# Fitting a minibinder to arsenate reductase

A tryptophan sits at the start of a short helix in arsenate reductase from Nitrosomonadales, flanked by a threonine and a leucine. Around it, loops offer a mix of small polar and hydrophobic side chains. This was the site addressed by a 69-residue helical minibinder.

Target sequence: MTKRDISLLQVYGIKNCNTVKKSLDWLSDNNHAYEFFDVKKGVLDKALLREWIQGMSISYTWLNLVNKASSSWKQLSSESKAELVTSEDAINMIIKKPTIMKRPVITRQGKIIIIGFDQTLYKEQLK

Starting binder: GPLTPRQARMARDQKRRVYAIIRRAREKFPRGKAEELIRPLRRNYNGLVKARKYDTLDRGLRLHEDWVA

In silico complex, binder last:
Amino acid sequence: MTKRDISLLQVYGIKNCNTVKKSLDWLSDNNHAYEFFDVKKGVLDKALLREWIQGMSISYTWLNLVNKASSSWKQLSSESKAELVTSEDAINMIIKKPTIMKRPVITRQGKIIIIGFDQTLYKEQLK
Amino acid sequence: GPLTPRQARMARDQKRRVYAIIRRAREKFPRGKAEELIRPLRRNYNGLVKARKYDTLDRGLRLHEDWVA
């Protein structure tokens, strides 16, 4: 495998999100190669999300993928929020409305390594 | 090596919180759905305590507590 294949990061997010911008700036400033995937452009599917959830480290659960601070979440009815109980519920909801997903999601070789942006966490996990 | 006093306090608190989350999930959700929440919680708890990653576990417990509130 080439150095690029092993180290290349995939970043899933939304172009005009401040948190995503901070993440991409940090990655560039620290010489991490990445590809960006705009989640609003049909890059997510159920198979991908299931693989993420199955392969998550013990630091994460599927709950980490749902952004309850997003406006998209806040606009959901109380009934819709209460029905979100399982990982399949989250997958279905994210596919229907990708802006509910926590961003950015950073993967390498198909496995989530970081969700969100936290400079200390990035320094610890992205050497 | 033995836990530090801070780690010991966090371990005791987090054990209590895990049991509370499990009890609340079983009260709030249908059994099958409750177990879908509990299974990853138990896995993460066991692994993170073994690794002494108490701050990471604390963040995960806050998410679960919010979810079952």

Every structure and effect described here came from computation rather than measurement. Each variant was made from the working design, meaning the best one so far, and compared with it. All replacements were in the binder, and they were carried forward only where noted.

## Helix 3 and helix 1

The first variant, Leu63→Ile, changed a helix 3 residue that rested against the target's Asn64. The predicted effect on binding was unfavorable. The variant could not be placed on the target with confidence, so its contacts were unknown. Isoleucine branches closer to the backbone than leucine does, which may have suited this helical position less well.

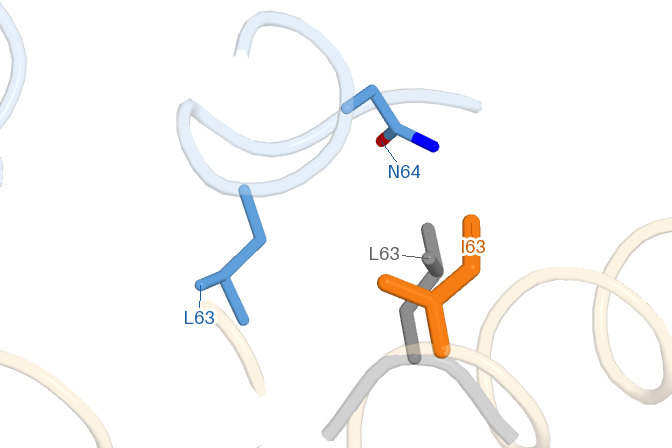
Binder Leu63→Ile beside target Leu63 and Asn64, with the old side chain in gray, the new one in orange and target residues in blue. The close-ups each come from a single predicted structure, whose polar contacts are dashed; a bond that most other predictions lack is treated as absent in the text.

Gln7→Glu put a negative charge on helix 1, where the glutamine had no lasting contact with the target. I read the prediction as a loss for binding. No reliable bound arrangement emerged, and the contacts offered no explanation.

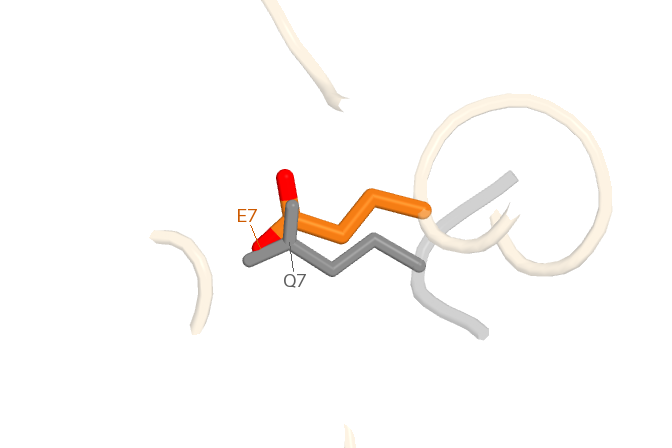
Gln7→Glu in the binder, with no target residue near enough to draw.

## Along the target's Met56 to Leu63 stretch

Arg43→Gln and Gly47→Pro came together in helix 2. The arginine had hydrogen-bonded to the backbone of target Met56, while the glycine only grazed target Ile58. With both replacements made, the binder was expected to grip more loosely than the working design. Its placement became uncertain. Proline tends to disrupt helices, but losing the arginine could also have mattered.

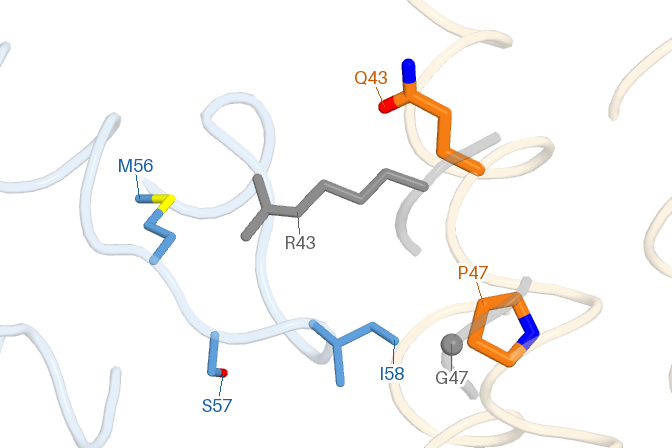
Arg43→Gln and Gly47→Pro near target Met56, Ser57 and Ile58.

Gln14→Ala was paired with His64→Phe. The glutamine, on helix 1, had no steady partner, and the histidine, on helix 3, lay against target Thr61 and Leu63. The computed verdict was improved binding, and both replacements entered the working design. Binder Ala14 still made no lasting contact, while Phe64 kept the histidine's partners. A nonpolar ring plausibly suited the target's leucine better, though alanine might also have steadied helix 1, and neither replacement was tried alone.

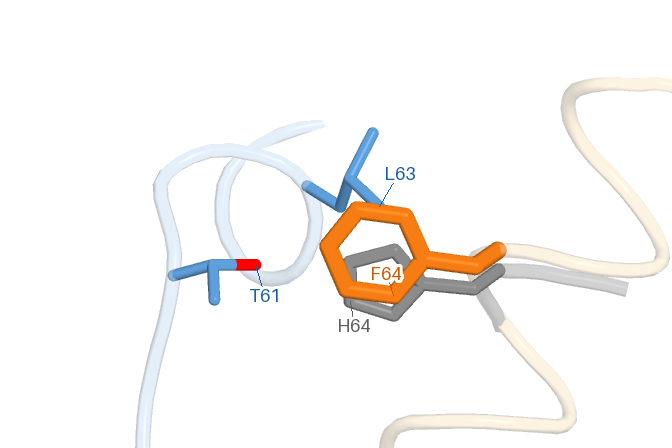
His64→Phe beside target Thr61 and Leu63.

Pro40→Leu altered a helix 2 residue that only brushed target Thr61 and Trp62. Predicted binding improved greatly, and the leucine was carried forward. It packed against both of those residues, and binder Leu37 gained contact with target Val85. Leucine probably covered hydrophobic surface that proline could not reach, while also restoring a backbone hydrogen bond donor to the helix.

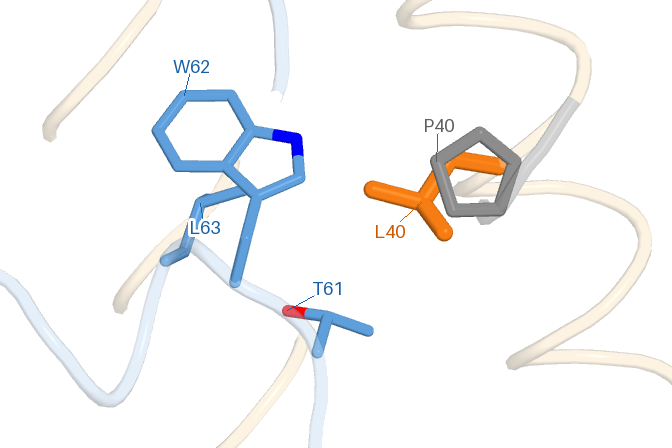
Pro40→Leu with target Thr61, Trp62 and Leu63.

Phe64→Leu exchanged the ring lying on target Leu63 for a branched aliphatic side chain. For modelled binding, this was strongly unfavorable. No dependable complex was obtained. Hydrophobicity alone was apparently insufficient here, and the ring's size or flat shape may have mattered.

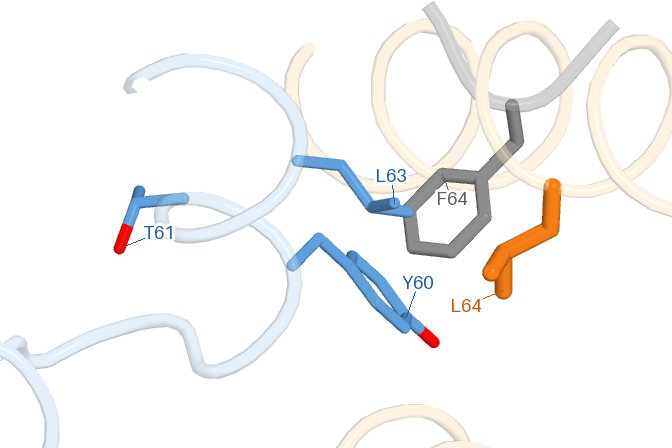
Phe64→Leu near target Tyr60, Thr61 and Leu63.

## The target's Val85 loop and neighboring Leu63

Phe29→Met and Glu36→Ala changed a binder loop residue touching target Val85 and a helix 2 residue touching target Thr86. As I saw it, the prediction amounted to a large loss. The methionine found no steady partner, and the alanine only skimmed Val85. Binder Lys33 lost its salt bridge to target Asp89 and its contact with Thr86, and its hydrogen bond moved from the target backbone at Glu83 to Ala82. Although binder Leu40 gained target Leu63, the pair seemed to have loosened the fit around this loop.

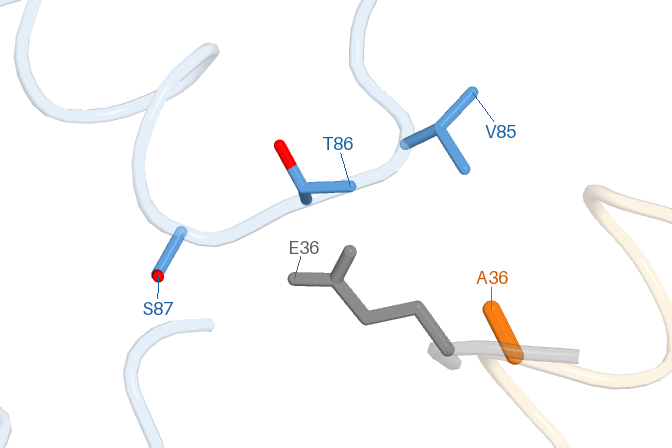
Glu36→Ala beside target Val85, Thr86 and Ser87.

Leu37→Val shortened another helix 2 side chain that leaned on target Val85. Once it was made, the binder was predicted to hold the target far more loosely. The valine had no consistent contact, binder Phe29 slipped off Val85, and binder Lys33 left target Thr86. New contacts, including a hydrogen bond from binder Glu36 to target Trp62, did not compensate. Leucine's reach probably helped seat its neighbors as well.

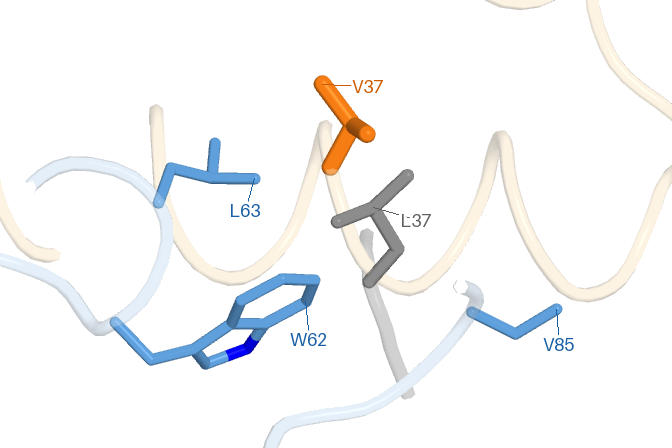
Leu37→Val with target Trp62, Leu63 and Val85.

Phe64→Asn put a small polar amide in place of the ring on target Leu63. The verdict on predicted binding was that it worsened. Asparagine hardly reached that leucine. Binder Glu36 gained hydrogen bonds to target Trp62 and Ser87, while binder Lys33 lost its salt bridge. Lost ring packing was a likely cause, though the contacts did not settle why asparagine cost less than leucine had.

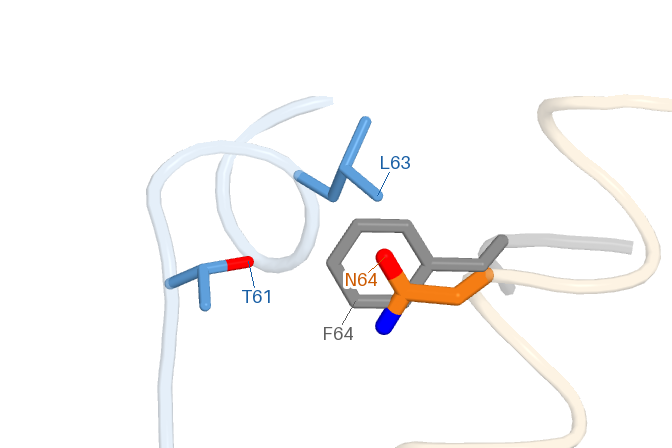
Phe64→Asn beside target Thr61 and Leu63.

Lys33→Gln removed a positive charge from helix 2. The lysine had paired with target Asp89, lain along Val85 and Thr86, and hydrogen-bonded to the backbone of Glu83. Computed binding deteriorated sharply, and no trustworthy placement remained. Glutamine can donate hydrogen bonds, but it is shorter and neutral, which suggested that charge or reach was important.

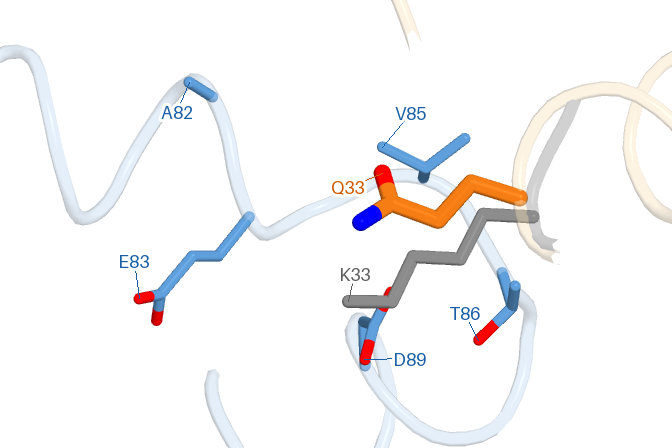
Lys33→Gln laid onto the earlier design's pose, with target Ala82, Glu83, Val85, Thr86 and Asp89.

Phe29→Leu and Phe64→Ala replaced the rings resting on target Val85 and Leu63, respectively. The combination was predicted to be highly unfavorable, and its contacts could not be assigned. Earlier results at binder position 64 made the alanine a reasonable suspect, but this variant could not separate the two effects.

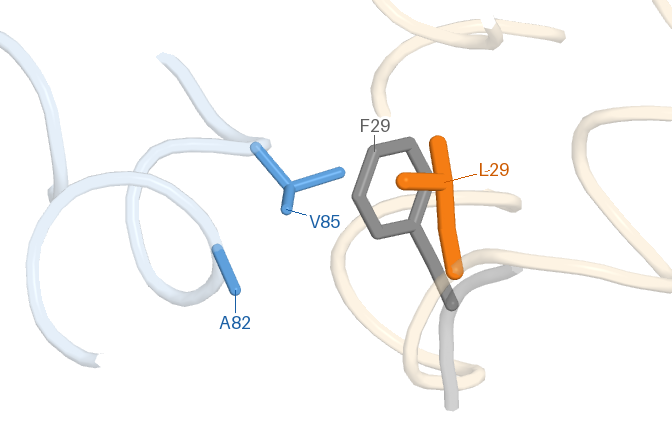
Phe29→Leu laid onto the earlier design's pose, near target Ala82 and Val85.

Lys33→Ala and Leu40→Ile changed the partner of target Asp89 and the residue covering target Thr61 and Trp62. I took the computed result as a major loss for binding. The alanine kept only target Val85, and the isoleucine only Thr61. Binder Leu37 shifted from Val85 to target Leu63, and binder Trp67 lost its hydrogen bond to the backbone of target Leu84. The missing salt bridge and the lost packing on Trp62 could each have contributed.

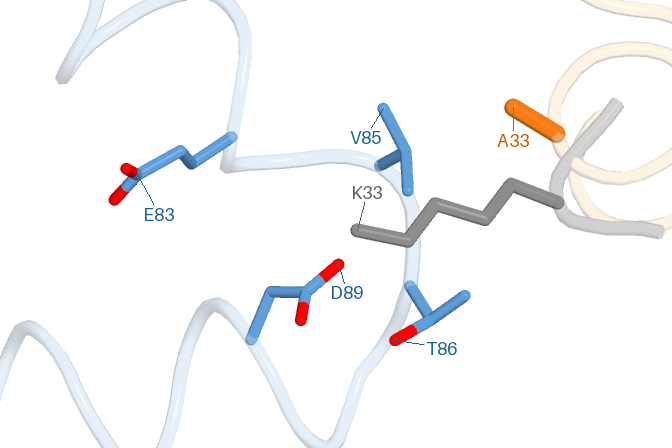
Lys33→Ala with target Glu83, Val85, Thr86 and Asp89.

## Helix 3 and the edges of the site

Thr56→Val swapped a hydroxyl for a methyl group where helix 3 met target Ser59. The binder was expected to grip about as tightly as before, so the working design kept its threonine. The similarly shaped valine made the same contact, suggesting that the hydroxyl contributed little.

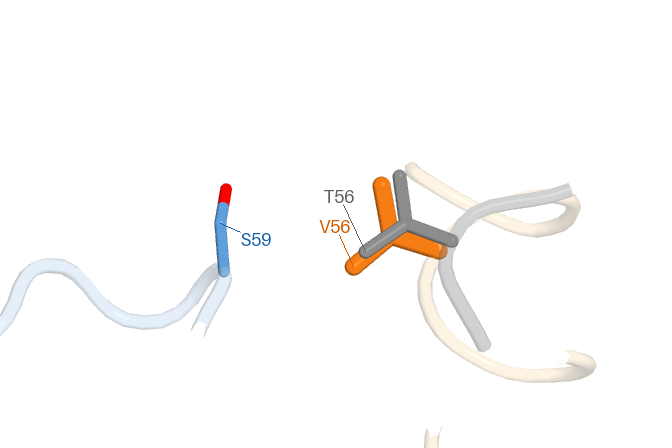
Thr56→Val beside target Ser59.

Phe29→Trp enlarged the ring on target Val85, while Asp66→Tyr replaced a helix 3 residue salt-bridged to target Lys68. The modelled verdict was steady binding, and neither was adopted. The tryptophan kept Val85 and hydrogen-bonded to the backbone of target Ala82. The tyrosine packed against Lys68 and target Trp73, hydrogen-bonding to the latter. These gains may have been offset by the lost salt bridge and by binder Lys33 lifting away from target Glu83, Val85 and Thr86.

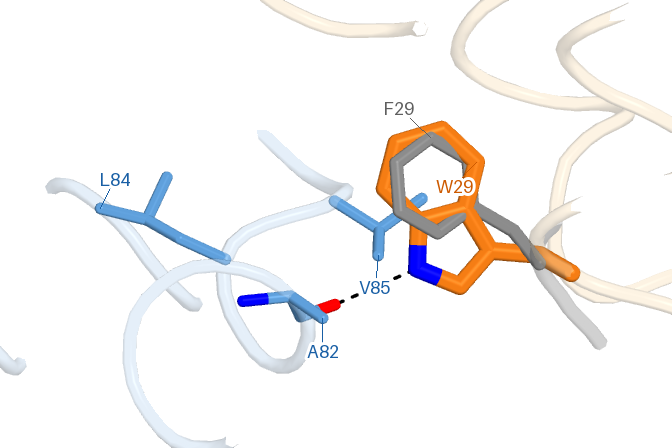
Phe29→Trp with target Ala82, Leu84 and Val85.

Glu36→Ala and Leu63→Ile were combined next. The glutamate had touched target Thr86, and the leucine had touched the target's own Leu63 and Asn64. Predicted binding deteriorated severely. The alanine merely grazed target Val85, the isoleucine lost Asn64, and binder Phe29 came off Val85. Both replacements had appeared in poorer variants before, so both may have played a part.

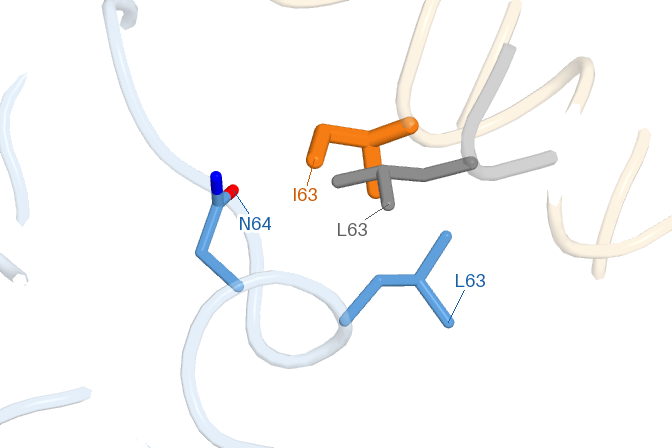
Binder Leu63→Ile beside target Leu63 and Asn64.

Ala51→Lys, at a helix 2 position without a steady partner, accompanied Phe64→Leu at the contact with target Leu63. The computed effect on binding was very unfavorable. The binder had no well-defined position on the target. Phe64→Leu had done much the same alone, so it probably sufficed, and the lysine offered no evident rescue.

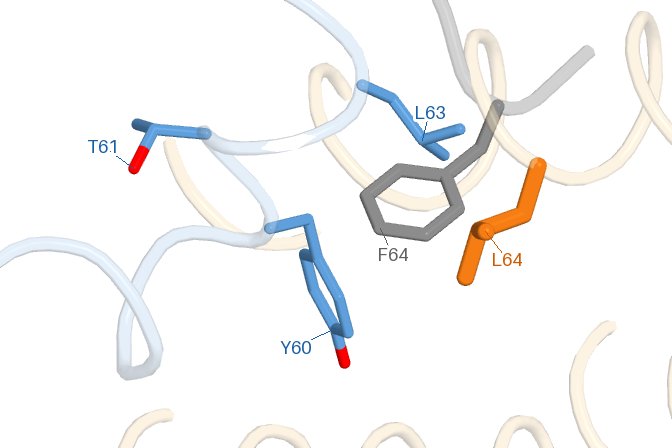
Phe64→Leu with target Tyr60, Thr61 and Leu63.

Trp67→Leu shrank a helix 3 residue that spanned target Trp62, Leu63, Val66, Lys68 and Leu84 and hydrogen-bonded to the Leu84 backbone. To my eye, the prediction was a non-event for binding, and the tryptophan stayed. Leucine retained target Trp62, Leu63 and Leu84, though binder Leu37 lost target Val85 and binder Lys33 lost its bond to target Glu83. The retained hydrophobic packing may have been the useful part of the tryptophan's broad footprint.

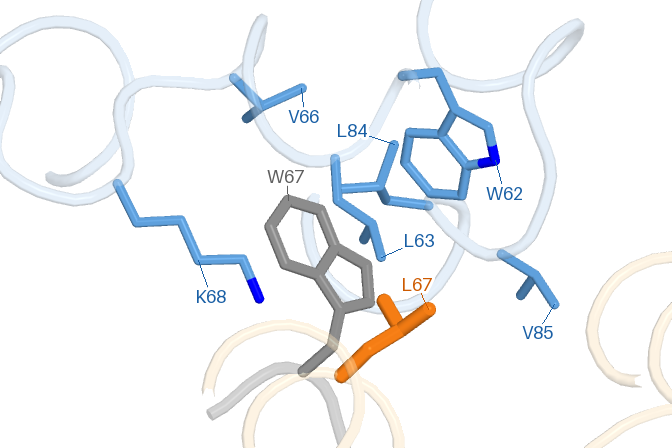
Trp67→Leu among target Trp62, Leu63, Val66, Lys68, Leu84 and Val85.

## Helix 2 and the target's Ile58 loop

Asn44→Gln lengthened an amide side chain that hydrogen-bonded to the backbone of target Ile58 and touched Thr61. With this replacement, the binder was predicted to grip more tightly, and glutamine joined the working design. It kept those contacts and added a hydrogen bond to the backbone of target Ser59. The extra methylene probably brought the amide within better reach of the loop.

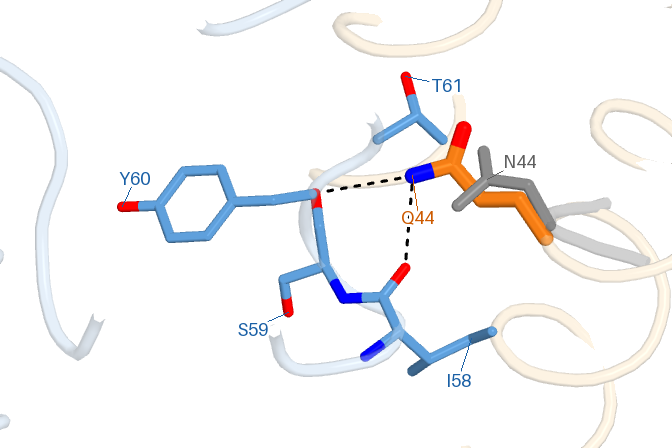
Asn44→Gln beside target Ile58, Ser59, Tyr60 and Thr61.

Leu40→Arg placed a long, charged side chain where leucine covered target Thr61 and Trp62. The computed verdict was worse binding. Arginine kept both partners and hydrogen-bonded to the backbone of target Tyr60, while binder Glu36 gained bonds to target Ser87. However, binder Gln44 lost Thr61 and binder Trp67 lost Trp62. The new polar contacts apparently did not repay the disturbed packing.

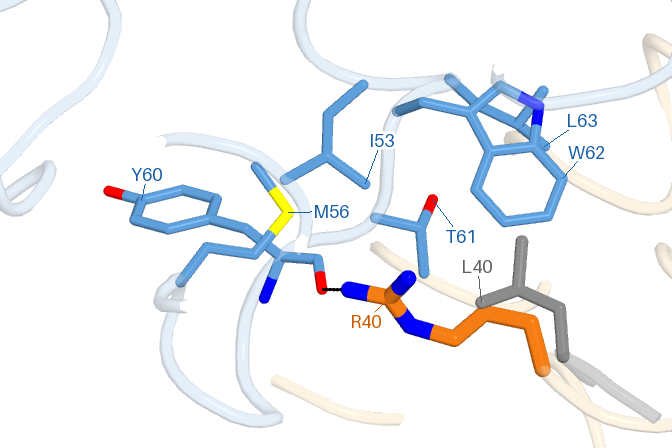
Leu40→Arg with target Ile53, Met56, Tyr60, Thr61, Trp62 and Leu63.

## The whole interface

The best design carried Gln14→Ala, Pro40→Leu, Asn44→Gln and His64→Phe. It was predicted to bind far better than the starting binder, and its interface was modelled with confidence.

Final binder: GPLTPRQARMARDAKRRVYAIIRRAREKFPRGKAEELIRLLRRQYNGLVKARKYDTLDRGLRLFEDWVA

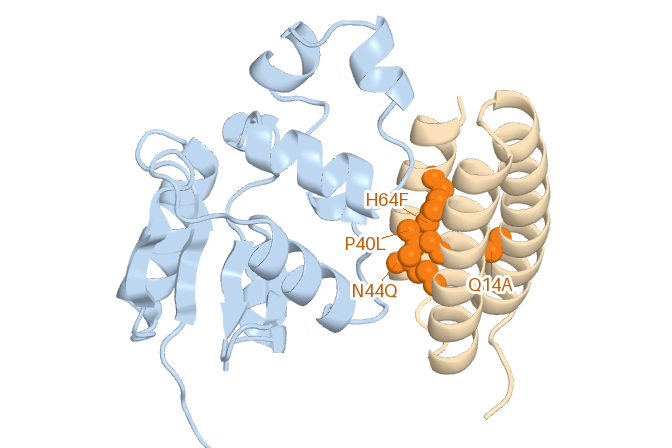
The final complex, with the target in pale blue, the binder in pale orange and side chains that differ from the start as orange spheres.

The predictions favored well-fitted hydrophobic side chains over the target's Thr61, Trp62 and Leu63. That meant leucine at binder position 40, ahead of proline or arginine, and phenylalanine at 64, ahead of leucine or asparagine. At the target's Val85 loop, they favored the reach of binder Leu37 and the long, positive side chain of binder Lys33, opposite target Asp89. At the target's Ile58 loop, they favored binder Gln44, an amide long enough to bond with the backbone of both Ile58 and Ser59.

Binder positions 56 and 67 were more forgiving, accepting valine and leucine respectively. The case for an aromatic ring at 29 and glutamate at 36 was less certain, because those positions changed only alongside others. The predictions argued against removing the ring at binder position 64, neutralizing 33, charging 40, or trading interface leucines for residues branched near the backbone, most clearly at 37 and 63.